Engineer: The target is an H-NS histone family protein from Rhizobium, possibly a single domain of it. Its site is mostly helical, with hydrophobic side chains among charged ones and a short stretch of loop.

The target sequence is: MAVLEDKKKVEVTDIEKLRPELMNLSVNEIDRKIAELLMAKEKIAAVEAEKQREKDLLLAQSAFDKMMDAIQELNGLSRLPDRIRNVLVDEHGSFQPGRYLKKPRS

The starting design, a 63-residue minibinder, is: MSIDRRELERMADRLADAIESGNKIAIEELLEQLAGKMDGVDEDDVEEVFRTLIDLVIERAAR

Co-folded model of the target and the binder:
């Protein structure tokens, strides 16, 4: 909401005071500067998003590992409910949690 | 017939908390509750319910 209002209110009356050197540029030179800044913004945003994705992945992997460790311990004590055991343990009795790990796709 | 999504979300919240605190008794109780709610559910649906619960627990823990 405020973002759309701000776009309409970004009039240039104050820009002549803040950055008077820009008023000496042609429209084409200004367009080139805008394009360069947009390219930089996109690259910076991509780097920031990738860092956040990496942090989220590490937390998700840790949570999955802790949950599977607890379930495997319960199974070893014969305290895991059968309906859940049948999903996680194969016909040979081998614990198979990897089929439920959601892998990131590249 | 699958379990209600809101109910799974509530279970995921409690399960994520129990995992973070290392409360194995709570984890066992929640898994027993899940197993009880799966009575009469087809085996194919049981796997989907469990996968959905895992995704919800992981999503909560990744915040």
């Amino acid at each position: 909401m405020a973002v759309l209002e701000d776009k309409k209110k970004v009039e240039v009356t104050d820009i002549e005071k803040l950055r008077p050197e820009l008023m000496n540029l042609s429209v084409n030179e200004i367009d080139r500067k805008i394009a360069e800044l947009l390219m930089a913004k996109e690259k910076i945003a991509a780097v920031e998003a990738e860092k956040q994705r990496e942090k989220d992945l590490l937390l998700a992997q840790s949570a999955f590992d802790k949950m599977m460790d607890a379930i495997q311990e319960l199974n070893g004590l014969s305290r895991l409910p059968d309906r859940i055991r049948n999903v996680l343990v194969d016909e040979h009795g081998s614990f198979q949690p990897g089929r439920y790990l959601k892998k990131p796709r590249s | 017939m699958s379990i209600d999504r809101r109910e799974l979300e509530r279970m995921a919240d409690r399960l994520a908390d129990a995992i973070e605190s290392g409360n194995k008794i709570a984890i066992e109780e929640l898994l027993e509750q899940l197993a009880g709610k799966m009575d009469g559910v087809d085996e194919d649906d049981v796997e989907e319910v469990f996968r959905t619960l895992i995704d919800l627990v992981i999503e909560r823990a990744a915040r």

Analyst: The structures and every effect on binding are computed rather than measured, reflecting how a structure prediction model judges the interface.

Engineer: What happens with binder isoleucine 19 to aspartate plus glutamate 28 to aspartate?

Analyst: Ile19, in helix 1, rests against target Lys66 and Met67. Glu28, in helix 2, touches target Leu74 and forms a salt bridge with Arg79. Predicted binding is greatly reduced, and the starting design remains the parent. No reliable pose emerges. Placing a charge against methionine may be costly, but this variant cannot separate the two mutations.

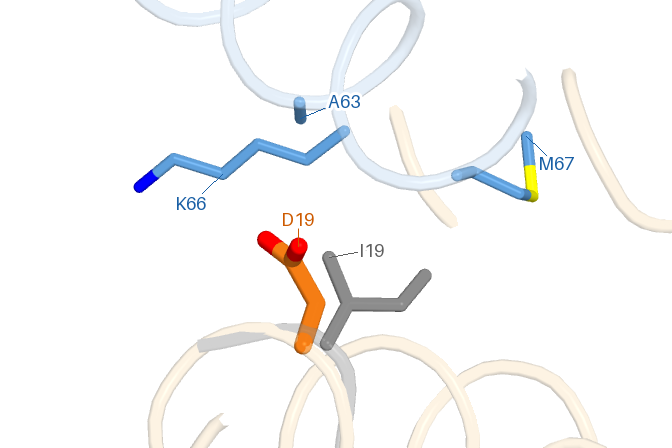
Isoleucine 19 to aspartate, overlaid on the parent's pose near target Lys66 and Met67, with the old side chain gray, the new one orange and target residues blue. Dashes in these pictures mark polar contacts in a single prediction; the text counts only contacts that most of the models share.

Engineer: And glutamate 28 to arginine?

Analyst: This reverses the charge paired with target Arg79, beside Leu74. It is predicted to weaken binding. The binder's placement is uncertain, though repulsion between the two arginines is a plausible cause.

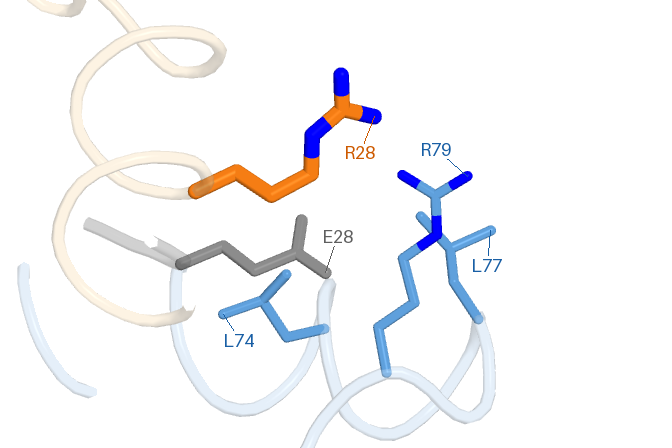
Glutamate 28 to arginine, with target Leu74, Leu77 and Arg79.

Engineer: What about phenylalanine 50 to lysine?

Analyst: Phe50, in helix 3, sits against target Ile84, Val87 and Leu88. Predicted binding is much weaker. There is no trustworthy pose to inspect, but this hydrophobic patch probably offers nothing to repay stripping water from a charged lysine.

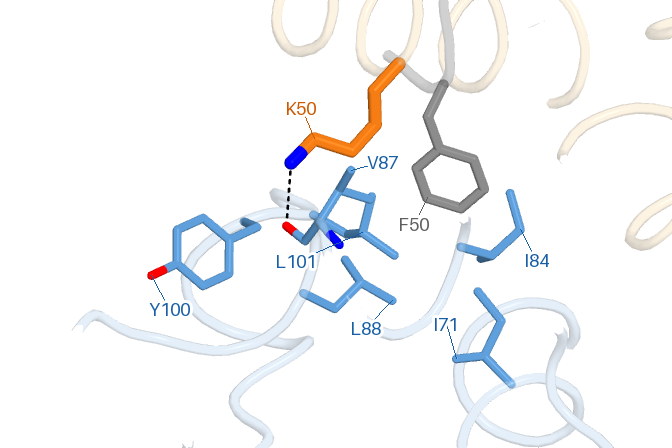
Phenylalanine 50 to lysine, with target Ile84, Val87 and Leu88.

Engineer: And isoleucine 54 to tyrosine?

Analyst: Ile54, a turn further along helix 3, contacts target Phe64, Met67 and Tyr100. Predicted binding is reduced, so the parent stays. The complex is not placed with confidence; the large ring and its hydroxyl may not fit the space.

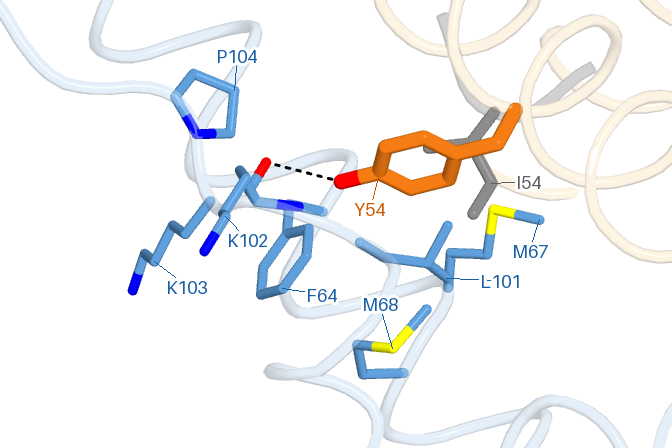
Isoleucine 54 to tyrosine, with target Phe64, Met67 and Met68.

Engineer: How about lysine 24 to alanine with aspartate 55 to histidine?

Analyst: Lys24, in helix 2, forms a salt bridge with target Glu73, while Asp55, in helix 3, grazes target Lys102. Predicted binding is essentially unchanged, and neither mutation is kept. Ala24 has no lasting contact. His55 hydrogen-bonds to the backbone of target Tyr100 and touches Leu101, and binder Glu47 reaches target Val87. The gains may offset the loss, or neither may matter much.

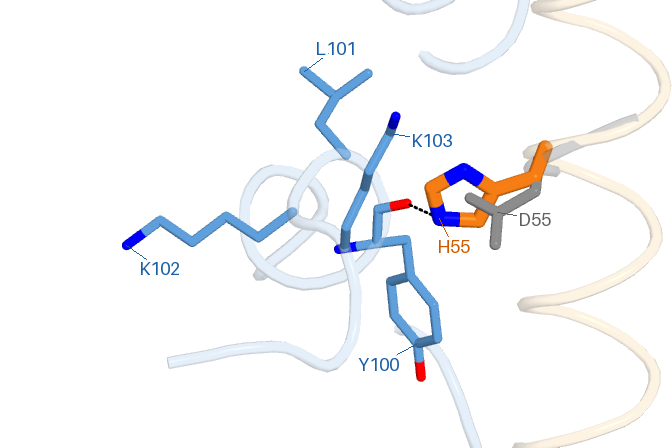
Aspartate 55 to histidine, with target Tyr100, Leu101 and Lys102.

Engineer: What does isoleucine 54 to valine do?

Analyst: It trims one carbon from the side chain facing target Phe64, Met67 and Tyr100. Predicted binding is greatly improved, and this variant becomes the parent. Val54 keeps those partners and adds target Met68. Binder Val46 now meets target Arg83 and Val87, and binder Glu43 pairs with that arginine. Binder Leu31 leaves target Pro81, and binder Glu47 loses its hydrogen bond to target Tyr100. A smaller hydrophobic residue may let helix 3 settle more snugly, which would also explain the tyrosine result.

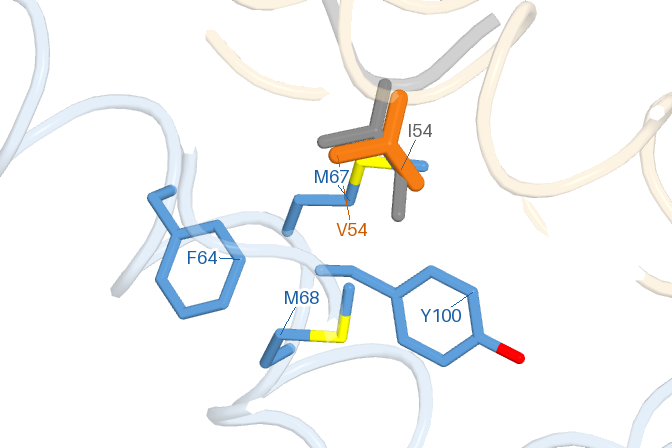
Isoleucine 54 to valine, with target Phe64, Met67, Met68 and Tyr100.

Engineer: And glutamate 47 to arginine with alanine 62 to isoleucine?

Analyst: Both lie in helix 3. Glu47 touches target Val87 and Tyr100 and forms a salt bridge with Arg99; Ala62 just brushes target Leu59. The pair is predicted to strengthen binding, and both join Val54 in the parent. Ile62 lies against target Asp56 and Ala60. Arg47 still touches Val87 and Tyr100, but brings a like charge near Arg99. Binder Leu31 loses target Ile84, and binder Glu43 its salt bridge. Added packing at the helix end may outweigh these costs, though neither mutation can be credited alone.

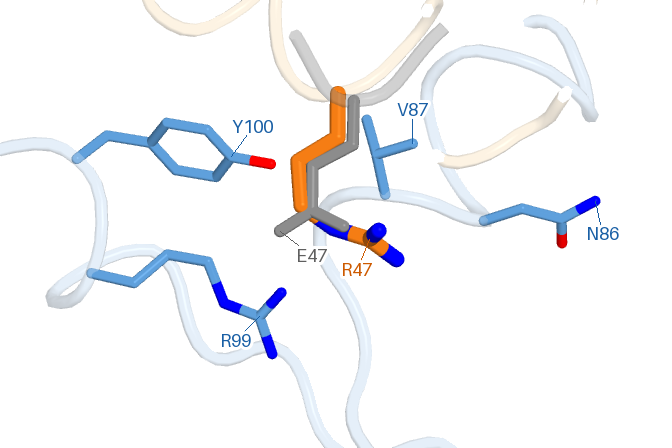
Glutamate 47 to arginine, with target Val87, Arg99 and Tyr100.

Engineer: What about isoleucine 19 to valine with glutamate 32 to asparagine?

Analyst: Ile19 contacts target Lys66 and Met67, and Glu32, in helix 2, skims target Pro81. Predicted binding stays about level, so the parent stands. Both replacements keep those contacts, which may explain it. Elsewhere, binder Asp55 gains a salt bridge to target Lys102, while binder Phe50 loses a contact with target Met67.

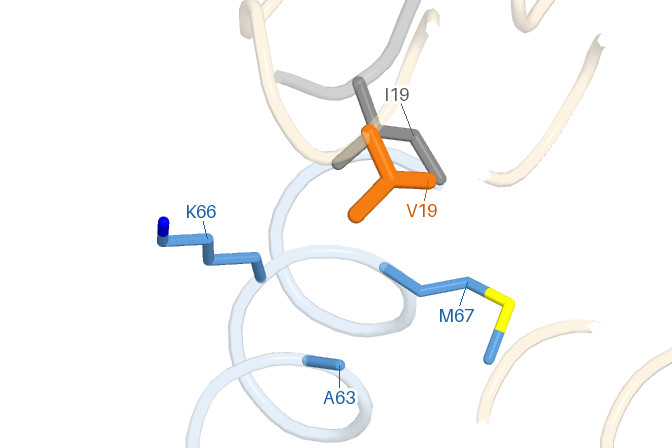
Isoleucine 19 to valine, with target Ala63, Lys66 and Met67.

Engineer: And isoleucine 19 to valine alone?

Analyst: Shortening the side chain on target Lys66 and Met67 leaves predicted binding about the same. Valine reaches both, although binder Phe50 again loses Met67. A slightly smaller hydrophobic residue seems sufficient here.

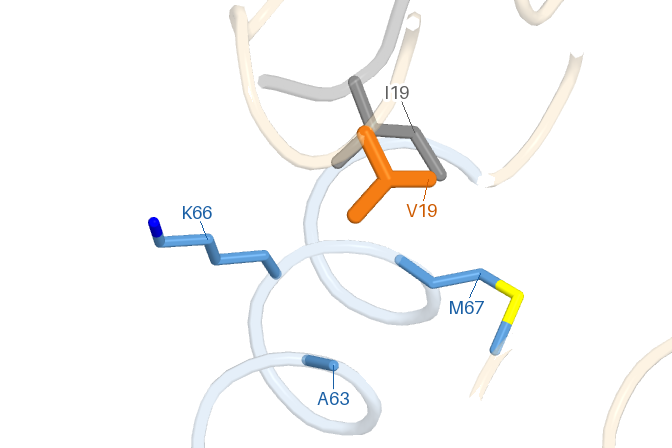
Isoleucine 19 to valine, beside target Lys66 and Met67.

Engineer: What about aspartate 39 to glutamate?

Analyst: Asp39, in a binder loop, only grazes target Arg83. Predicted binding is effectively unchanged. Glu39 makes no consistent contact, suggesting a peripheral position. Binder Asp55 again pairs with target Lys102, without evident benefit.

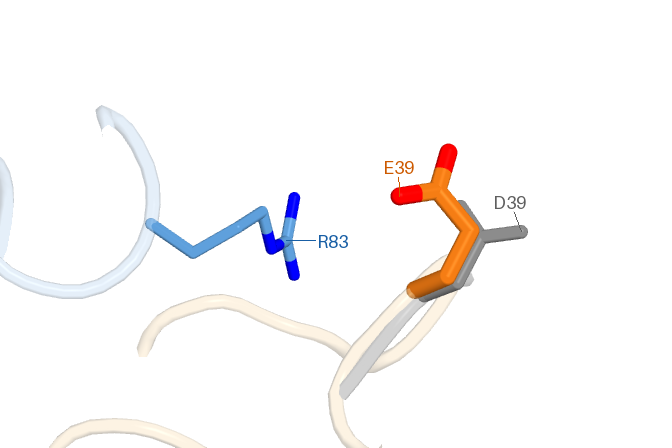
Aspartate 39 to glutamate, with target Arg83.

Engineer: And glutamate 32 to asparagine by itself?

Analyst: Glu32 hardly reaches target Pro81, and predicted binding holds steady with the swap. Asn32 is just as marginal, so the charge appears dispensable. A salt bridge also forms between binder Glu20 and target Lys66.

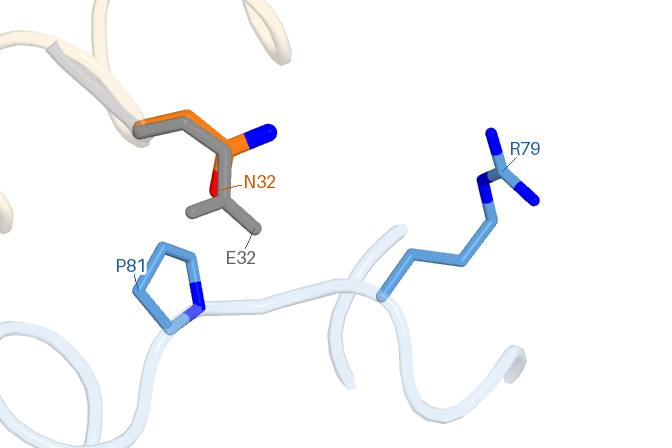
Glutamate 32 to asparagine, with target Arg79 and Pro81.

Engineer: How does lysine 24 to arginine fare?

Analyst: Lys24 pairs with target Glu73. Predicted binding is comparable to the parent's. Arg24 preserves the salt bridge and touches target Ala70, so either positive residue seems to do the same job.

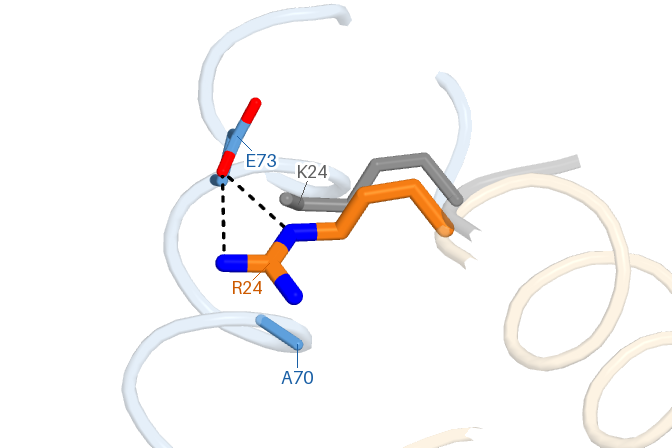
Lysine 24 to arginine, with target Ala70 and Glu73.

Engineer: And glutamate 43 to asparagine?

Analyst: Glu43, early in helix 3, lightly contacts target Asn86 and Val87. There is no clear change in predicted binding. Asn43 hydrogen-bonds to target Arg83, and binder Glu20 pairs with target Lys66. Such polar contacts may gain little because they replace bonds to water.

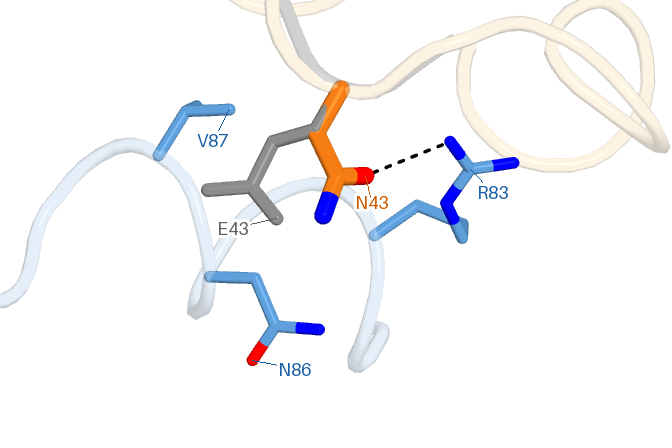
Glutamate 43 to asparagine, with target Arg83, Asn86 and Val87.

Engineer: What about glutamate 28 to aspartate alone?

Analyst: In this parent, Glu28 lies against target Leu74 and Arg79 without a salt bridge. Predicted binding is practically unchanged. Asp28 keeps both contacts and forms the bridge to Arg79, so either acid appears acceptable. That points toward binder Asp19 as the trouble in the earlier double mutation, although the parent was different then.

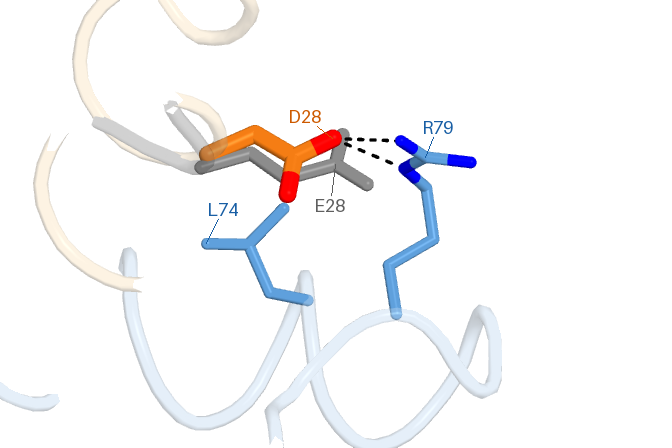
Glutamate 28 to aspartate, with target Leu74 and Arg79.

Engineer: And lysine 24 to arginine together with aspartate 39 to glutamate?

Analyst: Lys24 pairs with target Glu73, and Asp39 skims target Arg83. Predicted binding remains similar. Arg24 holds the bridge and meets target Ala70, Glu39 stays marginal, and binder Val54 loses target Met68. Preserving both charges seems as neutral in combination as it is singly.

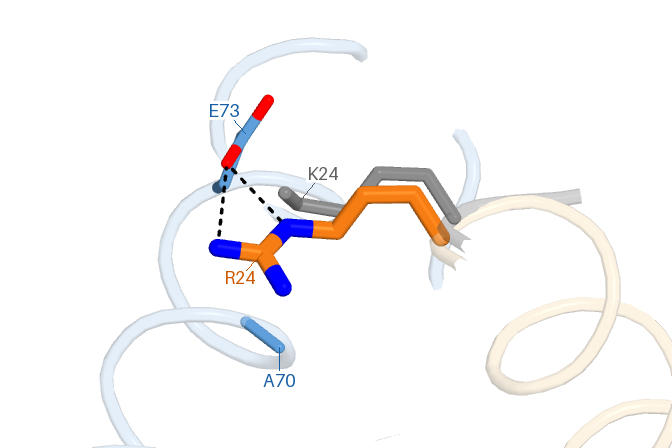
Lysine 24 to arginine, beside target Ala70 and Glu73.

Engineer: What does valine 41 to glutamate do?

Analyst: Val41, in the binder loop, hydrogen-bonds through its backbone to target Arg83. Predicted binding hardly moves. Glu41 makes the same bond, probably because it does not depend on the side chain. Binder Glu20 and Asp55 also pair with target Lys66 and Lys102, respectively.

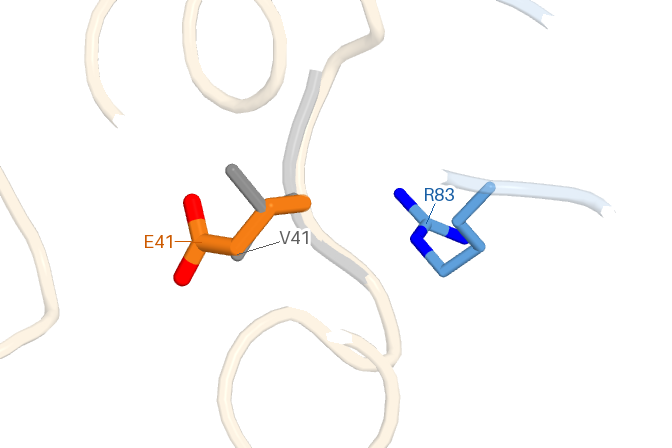
Valine 41 to glutamate, with target Arg83.

Engineer: And isoleucine 19 to valine with lysine 24 to arginine?

Analyst: Ile19 rests on target Lys66 and Met67, and Lys24 on target Glu73. Predicted binding is about equal to the parent's. The replacements keep those partners, with Arg24 adding target Ala70. Binder Phe50 loses target Met67 and binder Val54 loses target Met68, but the remaining packing apparently suffices.

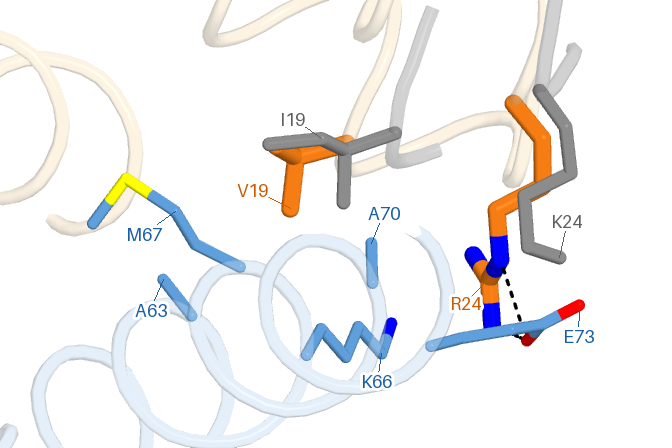
Isoleucine 19 to valine and lysine 24 to arginine, with target Lys66, Met67, Ala70 and Glu73.

Engineer: How about alanine 35 to glutamine?

Analyst: Ala35, in helix 2, sits against target Pro81. Predicted binding is essentially unchanged, and the parent stays. Gln35 keeps that contact, touches target Arg83 and hydrogen-bonds to the target backbone at Asp82 and Arg83. Binder Glu20 pairs with target Lys66, and binder Ile27 meets target Leu74. The added contacts do not explain the flat result.

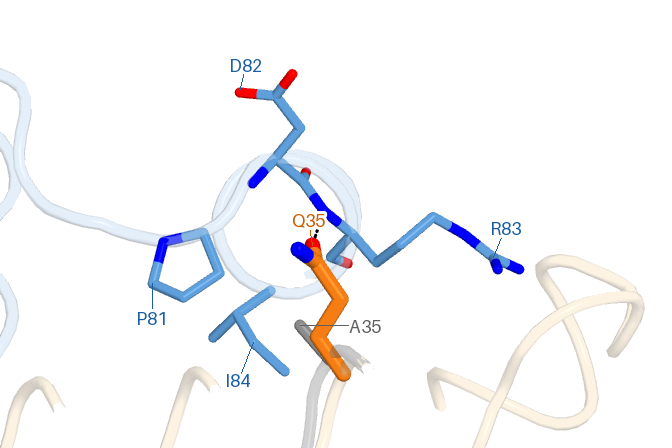
Alanine 35 to glutamine, with target Pro81, Asp82 and Arg83.

Engineer: Which design is best overall?

Analyst: The one carrying isoleucine 54 to valine, glutamate 47 to arginine and alanine 62 to isoleucine. Its predicted binding is much stronger than the starting design's, and its interface is modelled with confidence.

Its sequence is: MSIDRRELERMADRLADAIESGNKIAIEELLEQLAGKMDGVDEDDVREVFRTLVDLVIERAIR

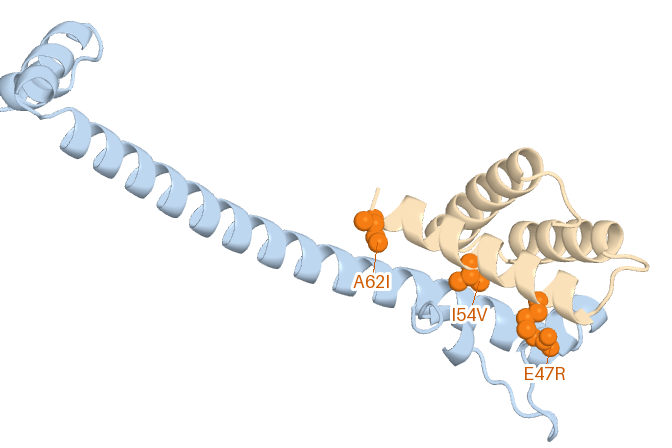
The final complex, with the target pale blue, the binder pale orange and side chains that differ from the start as orange spheres.

Engineer: What does this target want from a binder?

Analyst: The predictions favor a closely fitted hydrophobic face on helix 3. Binder Phe50 supplies a large nonpolar ring among target Met67, Met68, Ile71, Ile84, Val87, Leu88 and Tyr100. At binder position 54, compact valine does better than isoleucine. Binder Val46, Val57 and Ile58 extend that face, and Ile62 with Arg47 is favored as a pair.

Around this core, the predictions accept isoleucine or valine at binder position 19, either acid at 28, and lysine or arginine at 24. The loop holds target Arg83 through its backbone, and extra polar contacts at the rim bring little predicted gain. The models argue against lysine at 50, tyrosine's bulk at 54, a positive charge at 28 and, less certainly, an acid at 19.